Binder design against an aminoglycoside acetyltransferase

A tryptophan on a strand near the N-terminus is the landmark of this site on aminoglycoside N(6')-acetyltransferase type 1 from Aerococcaceae. The starting design is a helical minibinder of 90 residues. All structures and binding effects here are computed, not measured, and may be mistaken.

Target: MDEQSFIIWQVGLGSIEDFIEMAGTLFETTTDVLLPEYQELLRREDAVIFVAYEDQRAVGFAQCELRSDYVEGTTTSPVGYLEGIYVKPEYQKQGIAKQLLVQCENWARQMGCQEFGSDCTLDNEASYHFHLAEGFQEVNRLITFTKKL

Starting design: NLSKKTLEDIEIAKEVLEAVNNGLDPKKADGYKNALLASEIFSEEEKERIKEIIDAFMEAQKDADDAPTDKALKLLTELMSLLTSVLKRQ

Computed backbone of the complex, before any changes:
């Protein structure tokens, strides 16, 4: 029996303060921008936030949602989708991200999903290797373009 | 050489430990408490502490609006340690 030093909690509206700064770091935006978005998200039944706690401190979080629209590489709908995962640098490599993902996958299964998707930026090697280690298969890489008219 | 009851109690404790690691759903906490209290693998002192922890956890979370309280997190950490210690001595 492996000993775990952290607790993963499915959080609601009362816990936004526990993860919003980590989300600001992950998504490279301010907590002021994120606050109303998370207030809306946590009222939905097709989205979930998990927070990892160690010594009563929030040390990581994951955001998972259902996607019913096209998700490349999948053949069912809806699929669970890892929208974000973050563990504070000083808490990495302790299995926290793995367990956050496990909870997201369990939630997606409870919601009836048979498939799970995710993405990362091309330059995020740590995230890329995390996904492969956790059993994701690379489906595609994209370079996107825009043009003003 | 372990009895069937002892093996079942070990599996139940493992299931409760997993639930504790994942925040222990307050709606299921009373059932987990009762299953542990019926077990033969805990001492009477350990059973009394389990009851105290889970009762206090349910009280700490009754008005928490899906937010873990510091008290609840401390209680779950103690319960994790207690269950892990008992399982290791089996």
């Amino acid at each position: 029996m492996d000993e775990q030093s952290f607790i993963i909690w499915q959080v609601g509206l009362g816990s936004i303060e526990d993860f919003i700064e980590m989300a600001g770091t992950l998504f490279e935006t301010t907590t002021d921008v994120l606050l109303p978005e998370y207030q809306e998200l946590l009222r939905r039944e097709d989205a979930v936030i998990f927070v990892a706690y160690e010594d009563q401190r929030a040390v990581g979080f994951a955001q998972c949602e259902l996607r019913s629209d096209y998700v490349e590489g999948t053949t069912t709908s809806p699929v669970g989708y890892l929208e974000g995962i973050y563990v504070k640098p000083e808490y990495q490599k302790q299995g926290i991200a793995k367990q956050l993902l496990v909870q997201c996958e369990n939630w997606a299964r409870q919601m009836g999903c048979q498939e799970f998707g995710s993405d990362c930026t091309l330059d995020n090697e740590a995230s890329y290797h995390f996904h492969l280690a956790e059993g994701f298969q690379e489906v595609n890489r994209l370079i996107t373009f825009t043009k003003k008219l | 050489n372990l009895s069937k009851k002892t093996l079942e109690d070990i599996e139940i404790a493992k299931e409760v430990l997993e639930a504790v690691n994942n925040g222990l759903d307050p709606k299921k906490a009373d059932g987990y408490k009762n299953a542990l209290l019926a077990s033969e693998i805990f001492s009477e002192e350990e059973k009394e502490r389990i009851k105290e922890i889970i009762d206090a956890f349910m009280e700490a979370q009754k008005d928490a609006d899906d937010a873990p309280t510091d008290k609840a997190l401390k209680l779950l950490t103690e319960l994790m340690s207690l269950l892990t210690s008992v399982l290791k001595r089996q």

The binder's helix 1 lies along the target's N-terminal segment. Helix 3 and the following loop meet the target's Trp9, while helix 4 reaches its Ile7, Tyr53 and Gln56. Every swap is made in the binder, on the best design so far, called the baseline.

Design 1. Isoleucine goes in place of Val20, leucine in place of Phe57 and proline in place of Leu76. Val20 grazes the target's Ile7, Leu76 packs against it, and Phe57 rests on the target's Trp9. According to the prediction, these swaps make the binder far worse at holding the target. No reliable pose emerges. Proline probably disrupts helix 4, though the other swaps may contribute.

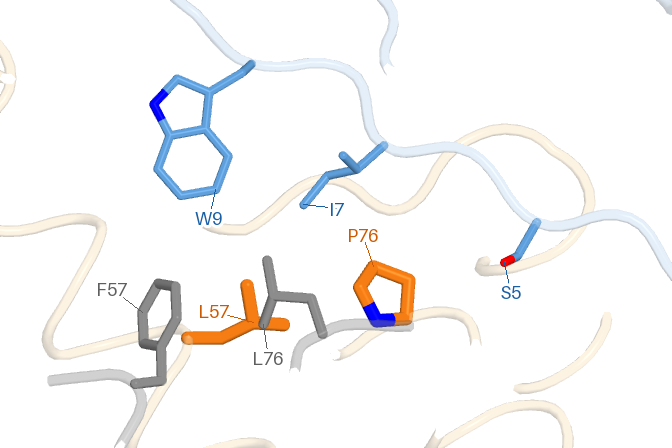
Proline in place of Leu76 and leucine in place of Phe57 near the target's Ser5, Ile7 and Trp9, with old side chains gray, new ones orange and target residues blue. Each close-up shows one of several predicted models, with close polar atoms joined by dashes; only those that persist from model to model count as bonds in the text.

Design 2. This design has arginine in place of Lys14, aspartate in place of Asn22 and histidine in place of Lys74. The old residues respectively touch the target's Met1, hydrogen-bond to its Gln103 and lean on its Gln56. Carrying these swaps, the binder is expected to attach less firmly. Arg14 lets go of Met1, but Asp22 keeps its bond, His74 bonds to the target's Asp55, and helix 4 gains other contacts. These changes do not readily explain the decline.

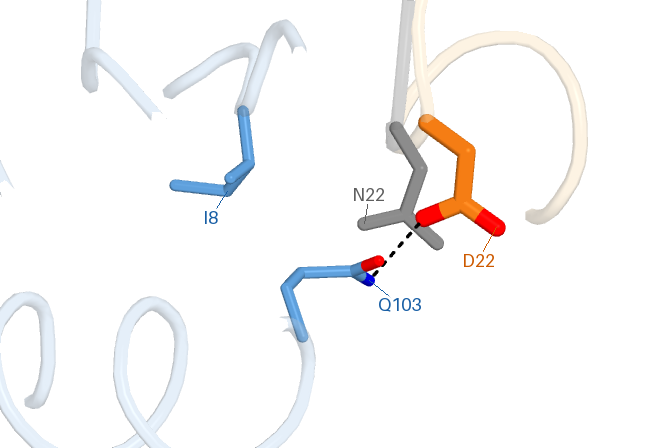
Aspartate in place of Asn22, with the target's Ile8 and Gln103.

Design 3. Helix 4 takes phenylalanine in place of both Leu73 and Met80, and glutamate in place of Lys74. Leu73 sits against the target's Trp9, Tyr53 and Gln56, Lys74 against its Gln56, and Met80 against its Gln4, Ser5 and Ile7. The swaps render the binder much less potent in the model, with no dependable placement. Rigid rings may fit poorly where aliphatic chains lay.

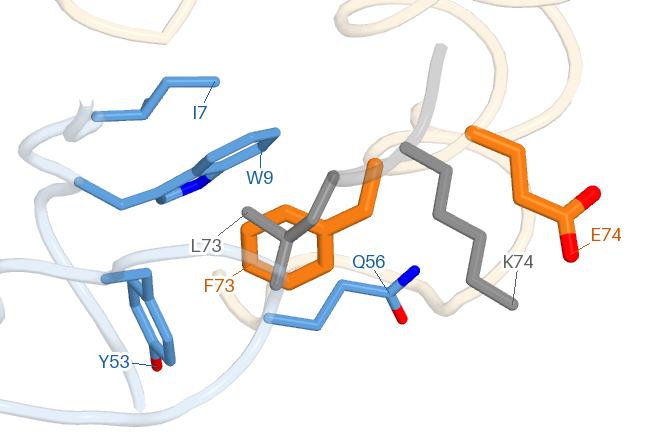
Phenylalanine in place of Leu73 and glutamate in place of Lys74, with the target's Ile7, Trp9, Tyr53 and Gln56.

Design 4. The only swap is arginine in place of Asn21, a helix 1 residue that touches the target's Gln4 and makes a backbone-to-backbone hydrogen bond with its Ile8. The variant shows better predicted binding and becomes the baseline. Arg21 keeps both contacts and adds a salt bridge and a hydrogen bond to the backbone at the target's Asp2, although Thr84 slips off the target's Glu3. A long, positive side chain appears well suited to this acidic N-terminus.

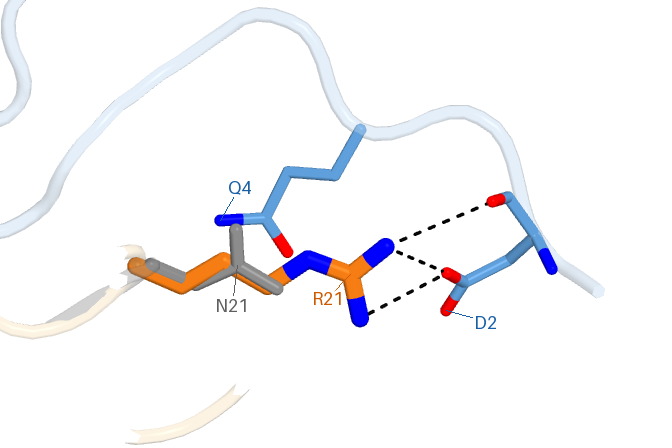
Arginine in place of Asn21, with the target's Asp2 and Gln4.

Design 5. Tryptophan goes in place of Asn22, methionine in place of Leu73 and tyrosine in place of Lys74. Asn22 bonds to the target's Gln103, Leu73 contacts its Trp9, Tyr53 and Gln56, and Lys74 brushes Gln56. The swaps severely compromise computed affinity. Trp22 lies against the target's Ile8, Gln99 and Gln103 without the hydrogen bond, Met73 loses Trp9, and Tyr74 stays marginal. The added bulk seemingly fails to repay those losses.

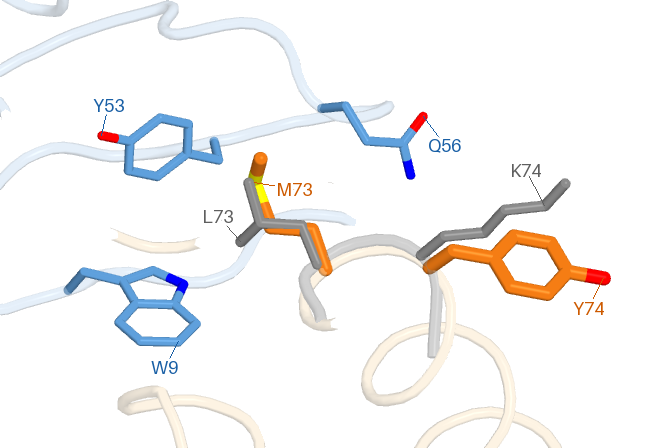
Methionine in place of Leu73 and tyrosine in place of Lys74, with the target's Trp9, Tyr53 and Gln56.

Design 6. Here aspartate is in place of Gln61, histidine in place of Leu73 and lysine in place of Met80. Gln61 and Leu73 both flank the target's Trp9, and Met80 covers its Gln4, Ser5 and Ile7. The prediction makes this binder far worse at holding the target and gives no trustworthy pose. Charged or polar groups are likely costly to bury against Trp9 and Ile7.

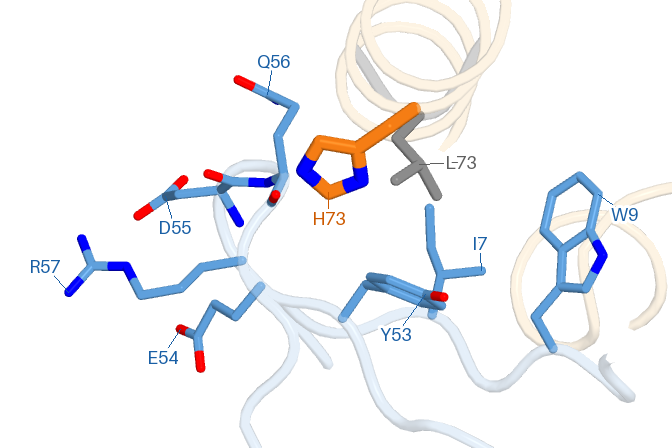
Histidine in place of Leu73, laid onto the baseline's pose near the target's Ile7, Trp9, Tyr53 and Gln56.

Design 7. The swaps are alanine in place of Arg21, methionine in place of Lys74 and lysine in place of Leu87. Arg21 engages the target's Asp2, Gln4 and Ile8, Lys74 skims its Gln56, and Leu87 touches its Met1. With these, the binder is predicted to attach less firmly. Ala21 retains only the backbone bond to Ile8, Met74 settles against Gln56, and Lys87 leaves Met1. Losing the salt bridge to Asp2 is a plausible part of the cost.

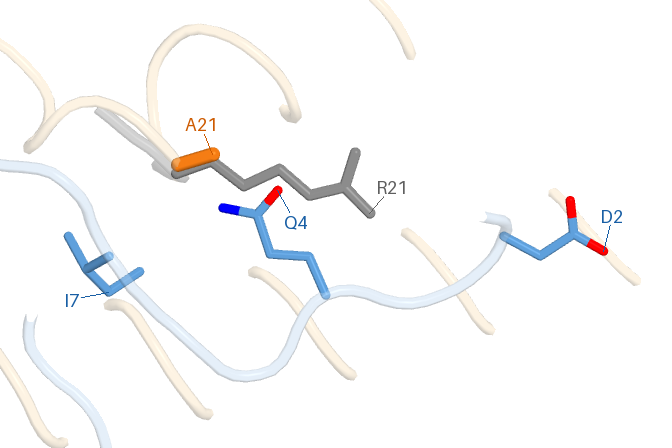
Alanine in place of Arg21, with the target's Asp2, Gln4 and Ile7.

Design 8. Glutamate goes in place of Leu76, which packs from helix 4 against the target's Ile7. This swap renders the binder far less potent in the prediction, and no convincing complex forms. As the sole change, it points to a need for nonpolar character here: a carboxylate beside Ile7 would shed water without finding a charged partner.

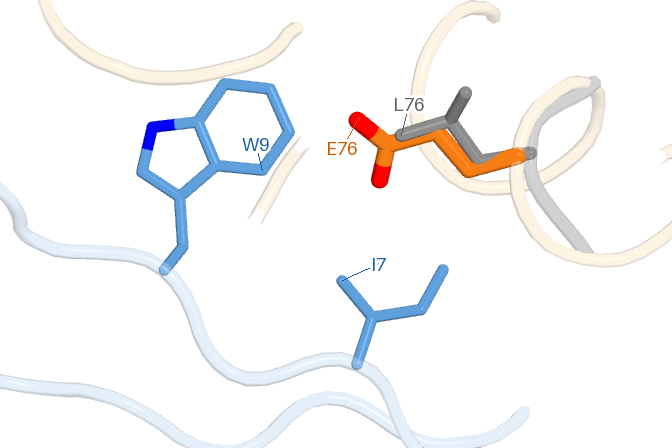
Glutamate in place of Leu76, laid onto the baseline's pose beside the target's Ile7 and Trp9.

Design 9. Leucine goes in place of both Asp66 and Lys74, and glutamate in place of Lys88. Asp66 lightly touches the target's Trp9 and the stretch after it, Lys74 grazes its Gln56, and Lys88 forms a salt bridge with its Glu3. The variant shows much poorer modelled binding. Leu66 makes a backbone bond with the target's Gly12, Leu74 meets Gln56, and Glu88 touches the target's Met1 but sits close to Glu3. Trading attraction for repulsion may outweigh the new contacts.

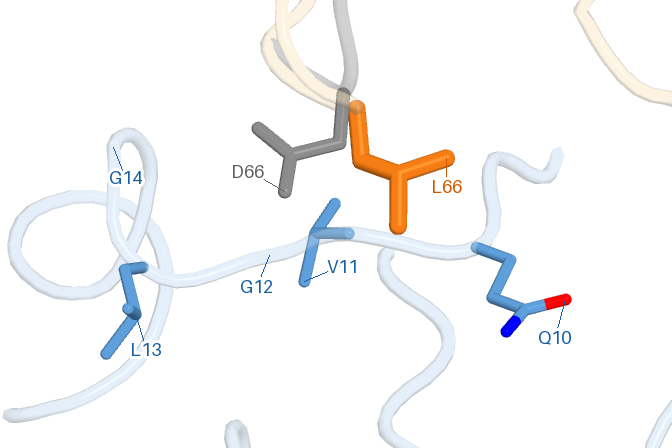
Leucine in place of Asp66, with the target's Gln10 through Gly14.

Design 10. Glutamate goes in place of both Asp66 and Asp70, and proline in place of Leu76. The aspartates only brush the target, near Trp9 and Gln56 respectively, while Leu76 rests on its Ile7. The swaps sharply compromise predicted affinity and leave the pose unresolved. Both glutamates preserve charge, so suspicion falls on proline, as in design 1.

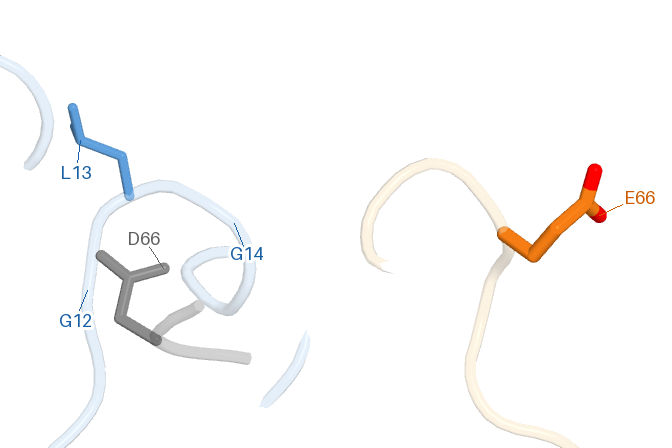
Glutamate in place of Asp66, laid onto the baseline's pose near the target's Gly12, Leu13 and Gly14.

Design 11. This design has lysine in place of both Leu17 and Ser81, and isoleucine in place of Thr84. In the baseline, the first two have no lasting target contact and Thr84 just reaches the target's Met1. According to the prediction, the swaps make the binder better at holding the target, and this becomes the baseline. Lys17 forms a salt bridge with the target's Glu3, Lys81 lies against its Ser5, and Ile84 packs on both. Arg21 shifts from the target's Asp2 to Glu3 and bonds to the backbone of its Gln4 and Phe6, while Ala67 leaves the target's Gly14. Helices 1 and 4 seem to clasp the N-terminal segment, though the credit cannot be divided among the swaps.

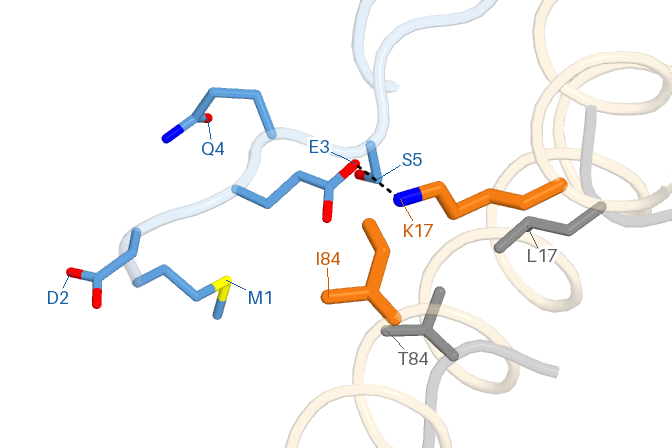
Isoleucine in place of Thr84 and lysine in place of Leu17, with the target's Met1 through Ser5.

Design 12. Glutamate goes in place of both Arg21 and Lys74, and leucine in place of Asp66. Arg21 holds the target's Glu3 and nearby backbone, Lys74 leans on its Gln56, and Asp66 has a backbone hydrogen bond with its Trp9. Carrying these swaps, the binder is expected to attach far less firmly. It finds no reliable position, perhaps because the new acids face the target's Glu3 and Asp55.

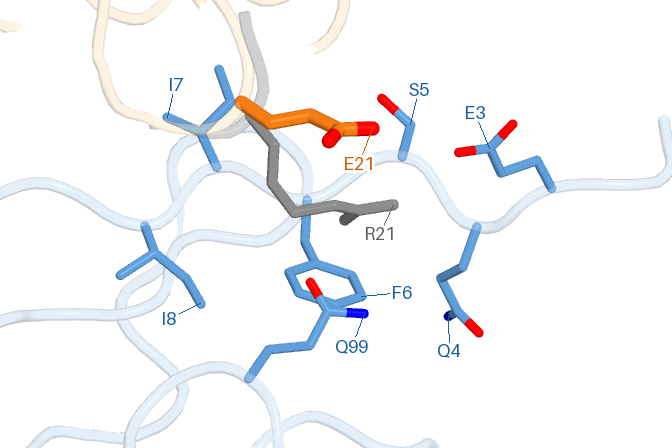
Glutamate in place of Arg21, with the target's Glu3 through Ile8 and Gln99.

Design 13. The swaps are glutamine in place of Arg21, proline in place of Asp70 and serine in place of Thr77. Arg21 pairs with the target's Glu3, whereas the other two make only glancing contacts around its Gln56. The changes render the modelled binder much less potent. Gln21 keeps just the backbone bond to the target's Ile8, Pro70 remains peripheral, and Ser77 bonds to the target's Asp55. Glutamine apparently lacks the reach and charge to stand in for arginine, although proline may also matter.

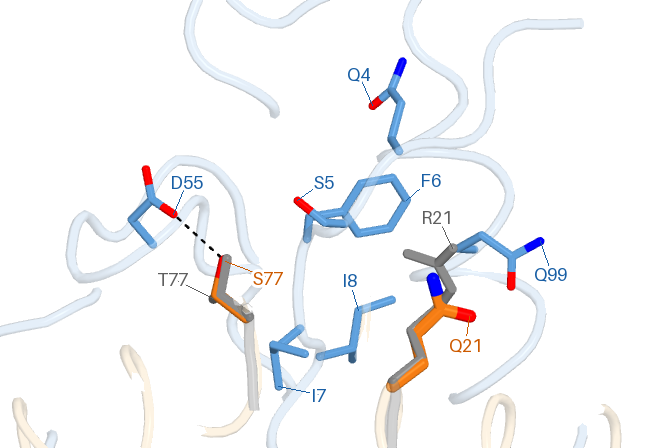
Glutamine in place of Arg21 and serine in place of Thr77, with the target's Gln4 through Ile8, Asp55 and Gln99.

Design 14. Isoleucine goes in place of Ala67, methionine in place of Pro68 and asparagine in place of Met80. In the loop, Ala67 skims the target's Trp9, Gly14 and Ser15, and Pro68 nestles against its Trp9 and Tyr53. Met80 covers its Ser5 and Ile7. The variant shows far poorer predicted binding, without a credible pose. The loop may lose its shape without proline, and asparagine offers Ile7 little nonpolar surface.

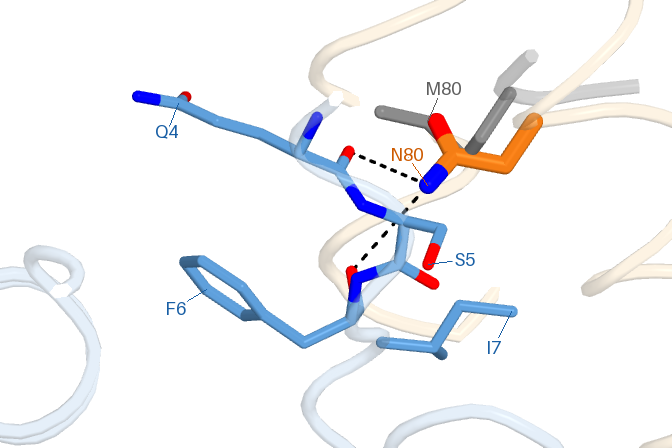
Asparagine in place of Met80, with the target's Gln4 through Ile7.

Design 15. The single swap is lysine in place of Ile84, which packs against the target's Glu3 and Ser5. It compromises computed affinity. Lys84 still touches Glu3 and hydrogen-bonds to its backbone, but loses Ser5 and forms no salt bridge. Even beside an acid, this position seems to reward compact, branched packing over positive charge.

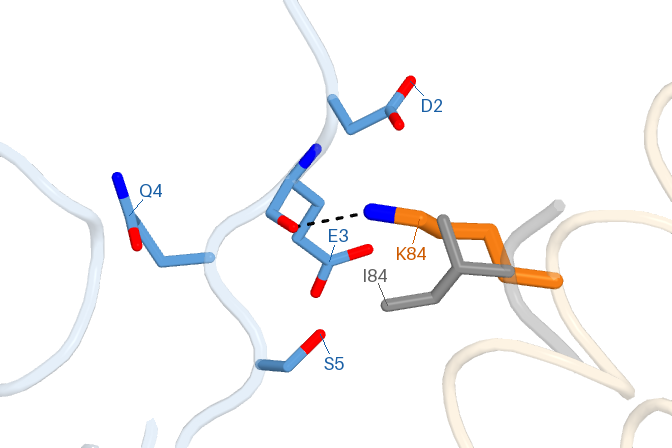
Lysine in place of Ile84, with the target's Asp2 through Ser5.

Design 16. Alanine goes in place of Glu48, glycine in place of Asp65 and serine in place of Asp70. Glu48 in helix 3 and Asp65 in the loop have no persistent target contact, and Asp70 grazes the target's Gln56. The prediction makes this binder better at holding the target, so it becomes the baseline. The new residues add no contacts themselves, but Lys88 gains a salt bridge with the target's Asp2. Removing three acids may ease long-range repulsion from an acidic site, though no swap is tested alone.

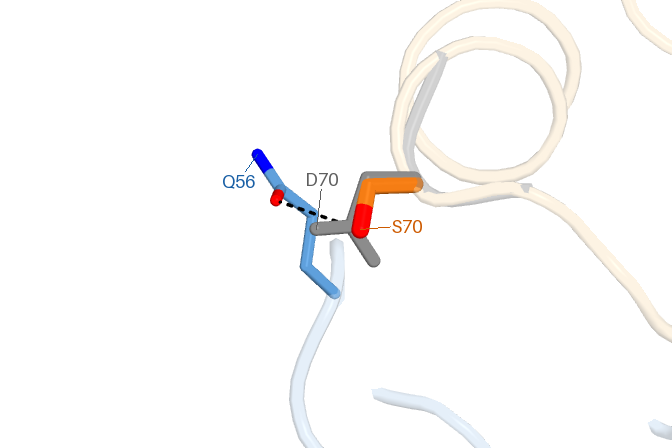
Serine in place of Asp70, with the target's Gln56.

Design 17. This design has isoleucine in place of Arg21, alanine in place of Gly23 and arginine in place of Lys88. Arg21 and Lys88 pair with the target's Glu3 and Asp2 respectively, and the loop residue Gly23 brushes its Ile7, Ile8 and Trp9. With these swaps, the binder is predicted to attach much less firmly. It adopts a different pose, with Ile21 barely reaching Trp9, Ala23 out of contact and Arg88 only grazing Glu3. Losing the polar network at position 21 could explain the shift, as could crowding at 23.

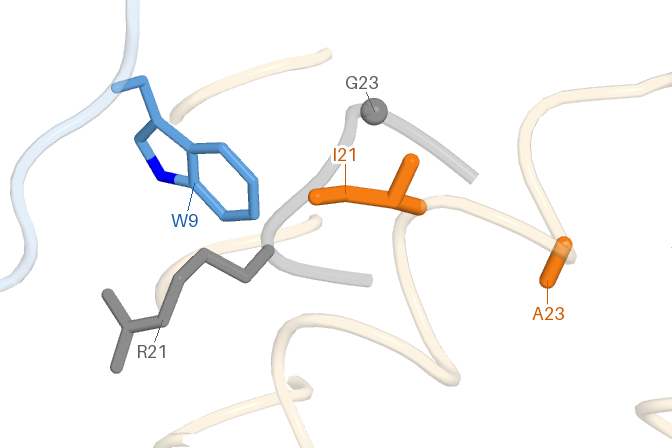
Isoleucine in place of Arg21 and alanine in place of Gly23 near the target's Trp9, with the old binder laid onto the new pose.

Design 18. Leucine goes in place of Arg21, and asparagine in place of both Asp66 and Leu73. Arg21 grips the target's N-terminal segment, Asp66 bonds to its Trp9, and Leu73 sits against its Ile7, Tyr53 and Gln56. The swaps render the binder far less potent by prediction, with no settled pose. The chemistry looks inverted, with a greasy residue facing polar partners and an amide facing a largely nonpolar patch.

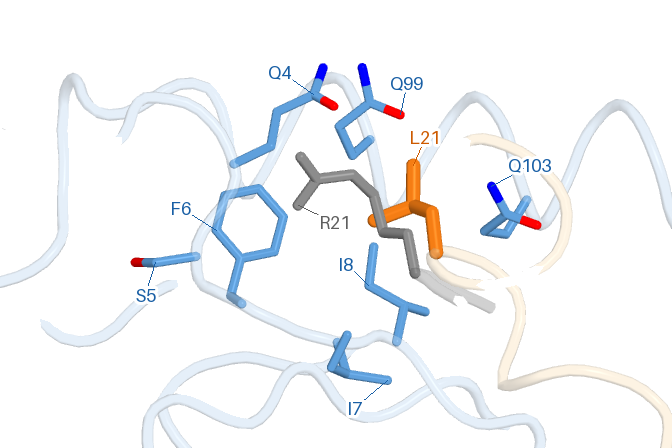
Leucine in place of Arg21, with the target's Gln4 through Ile8, Gln99 and Gln103.

Design 19. Methionine goes in place of Lys14, and asparagine in place of both Arg21 and Thr77. Lys14 has no regular target contact, Arg21 binds the target's Glu3 and nearby backbone, and Thr77 skims its Ser5, Ile7 and Asp55. The variant shows much poorer computed binding and cannot be placed with confidence. Arginine's lost bonds probably matter, but the starting design docks with Asn21, so that swap may not be the whole explanation.

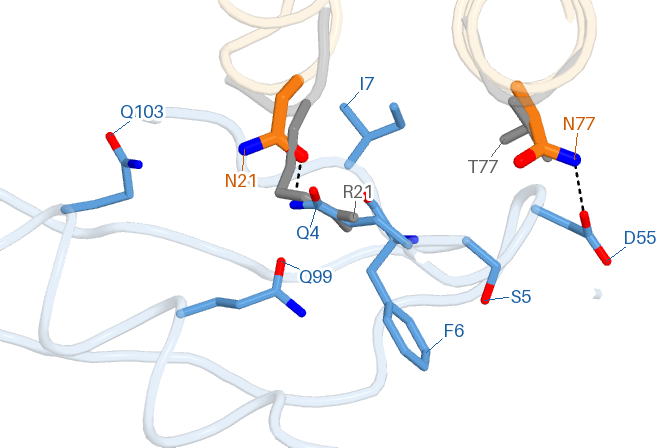
Asparagine in place of both Arg21 and Thr77, with the target's Gln4 through Ile7, Asp55, Gln99 and Gln103.

The best overall is design 16, which carries forward the swaps of designs 4 and 11. It has a confidently modelled interface and is predicted to bind far better than the start.

Final design: NLSKKTLEDIEIAKEVKEAVRNGLDPKKADGYKNALLASEIFSEEEKARIKEIIDAFMEAQKDAGDAPTSKALKLLTELMKLLISVLKRQ

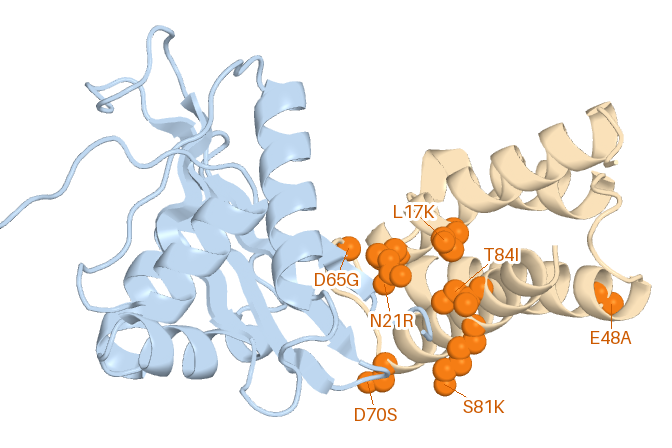
The whole final complex, with the target pale blue, the binder pale orange and side chains that differ from the start as orange spheres.

At the target's acidic N-terminus, the predictions favor long, positive side chains. The clearest is the binder's Arg21, which pairs with the target's Glu3 and bonds to the adjoining backbone. Lys17 and Lys88 add salt bridges, while Lys81 and Ile84 cover the target's Ser5, with isoleucine preferred to lysine at 84. The binder's Glu18 remains close to Glu3, a possible repulsion left untested.

Around the target's Ile7, Trp9 and Tyr53, the predictions favor keeping the binder's nonpolar set of Phe57, Pro68, Leu73, Leu76 and Met80, although only Leu76 is tested alone. The binder's Gln61 and Asp66 also meet Trp9, its Lys74 leans on the target's Gln56, and its Asn22 bonds to the target's Gln103. The models argue against proline or an acid at position 76, polar or bulky replacements at 73 and 80, giving up Arg21, and surplus negative charge, especially facing Asp2 and Glu3.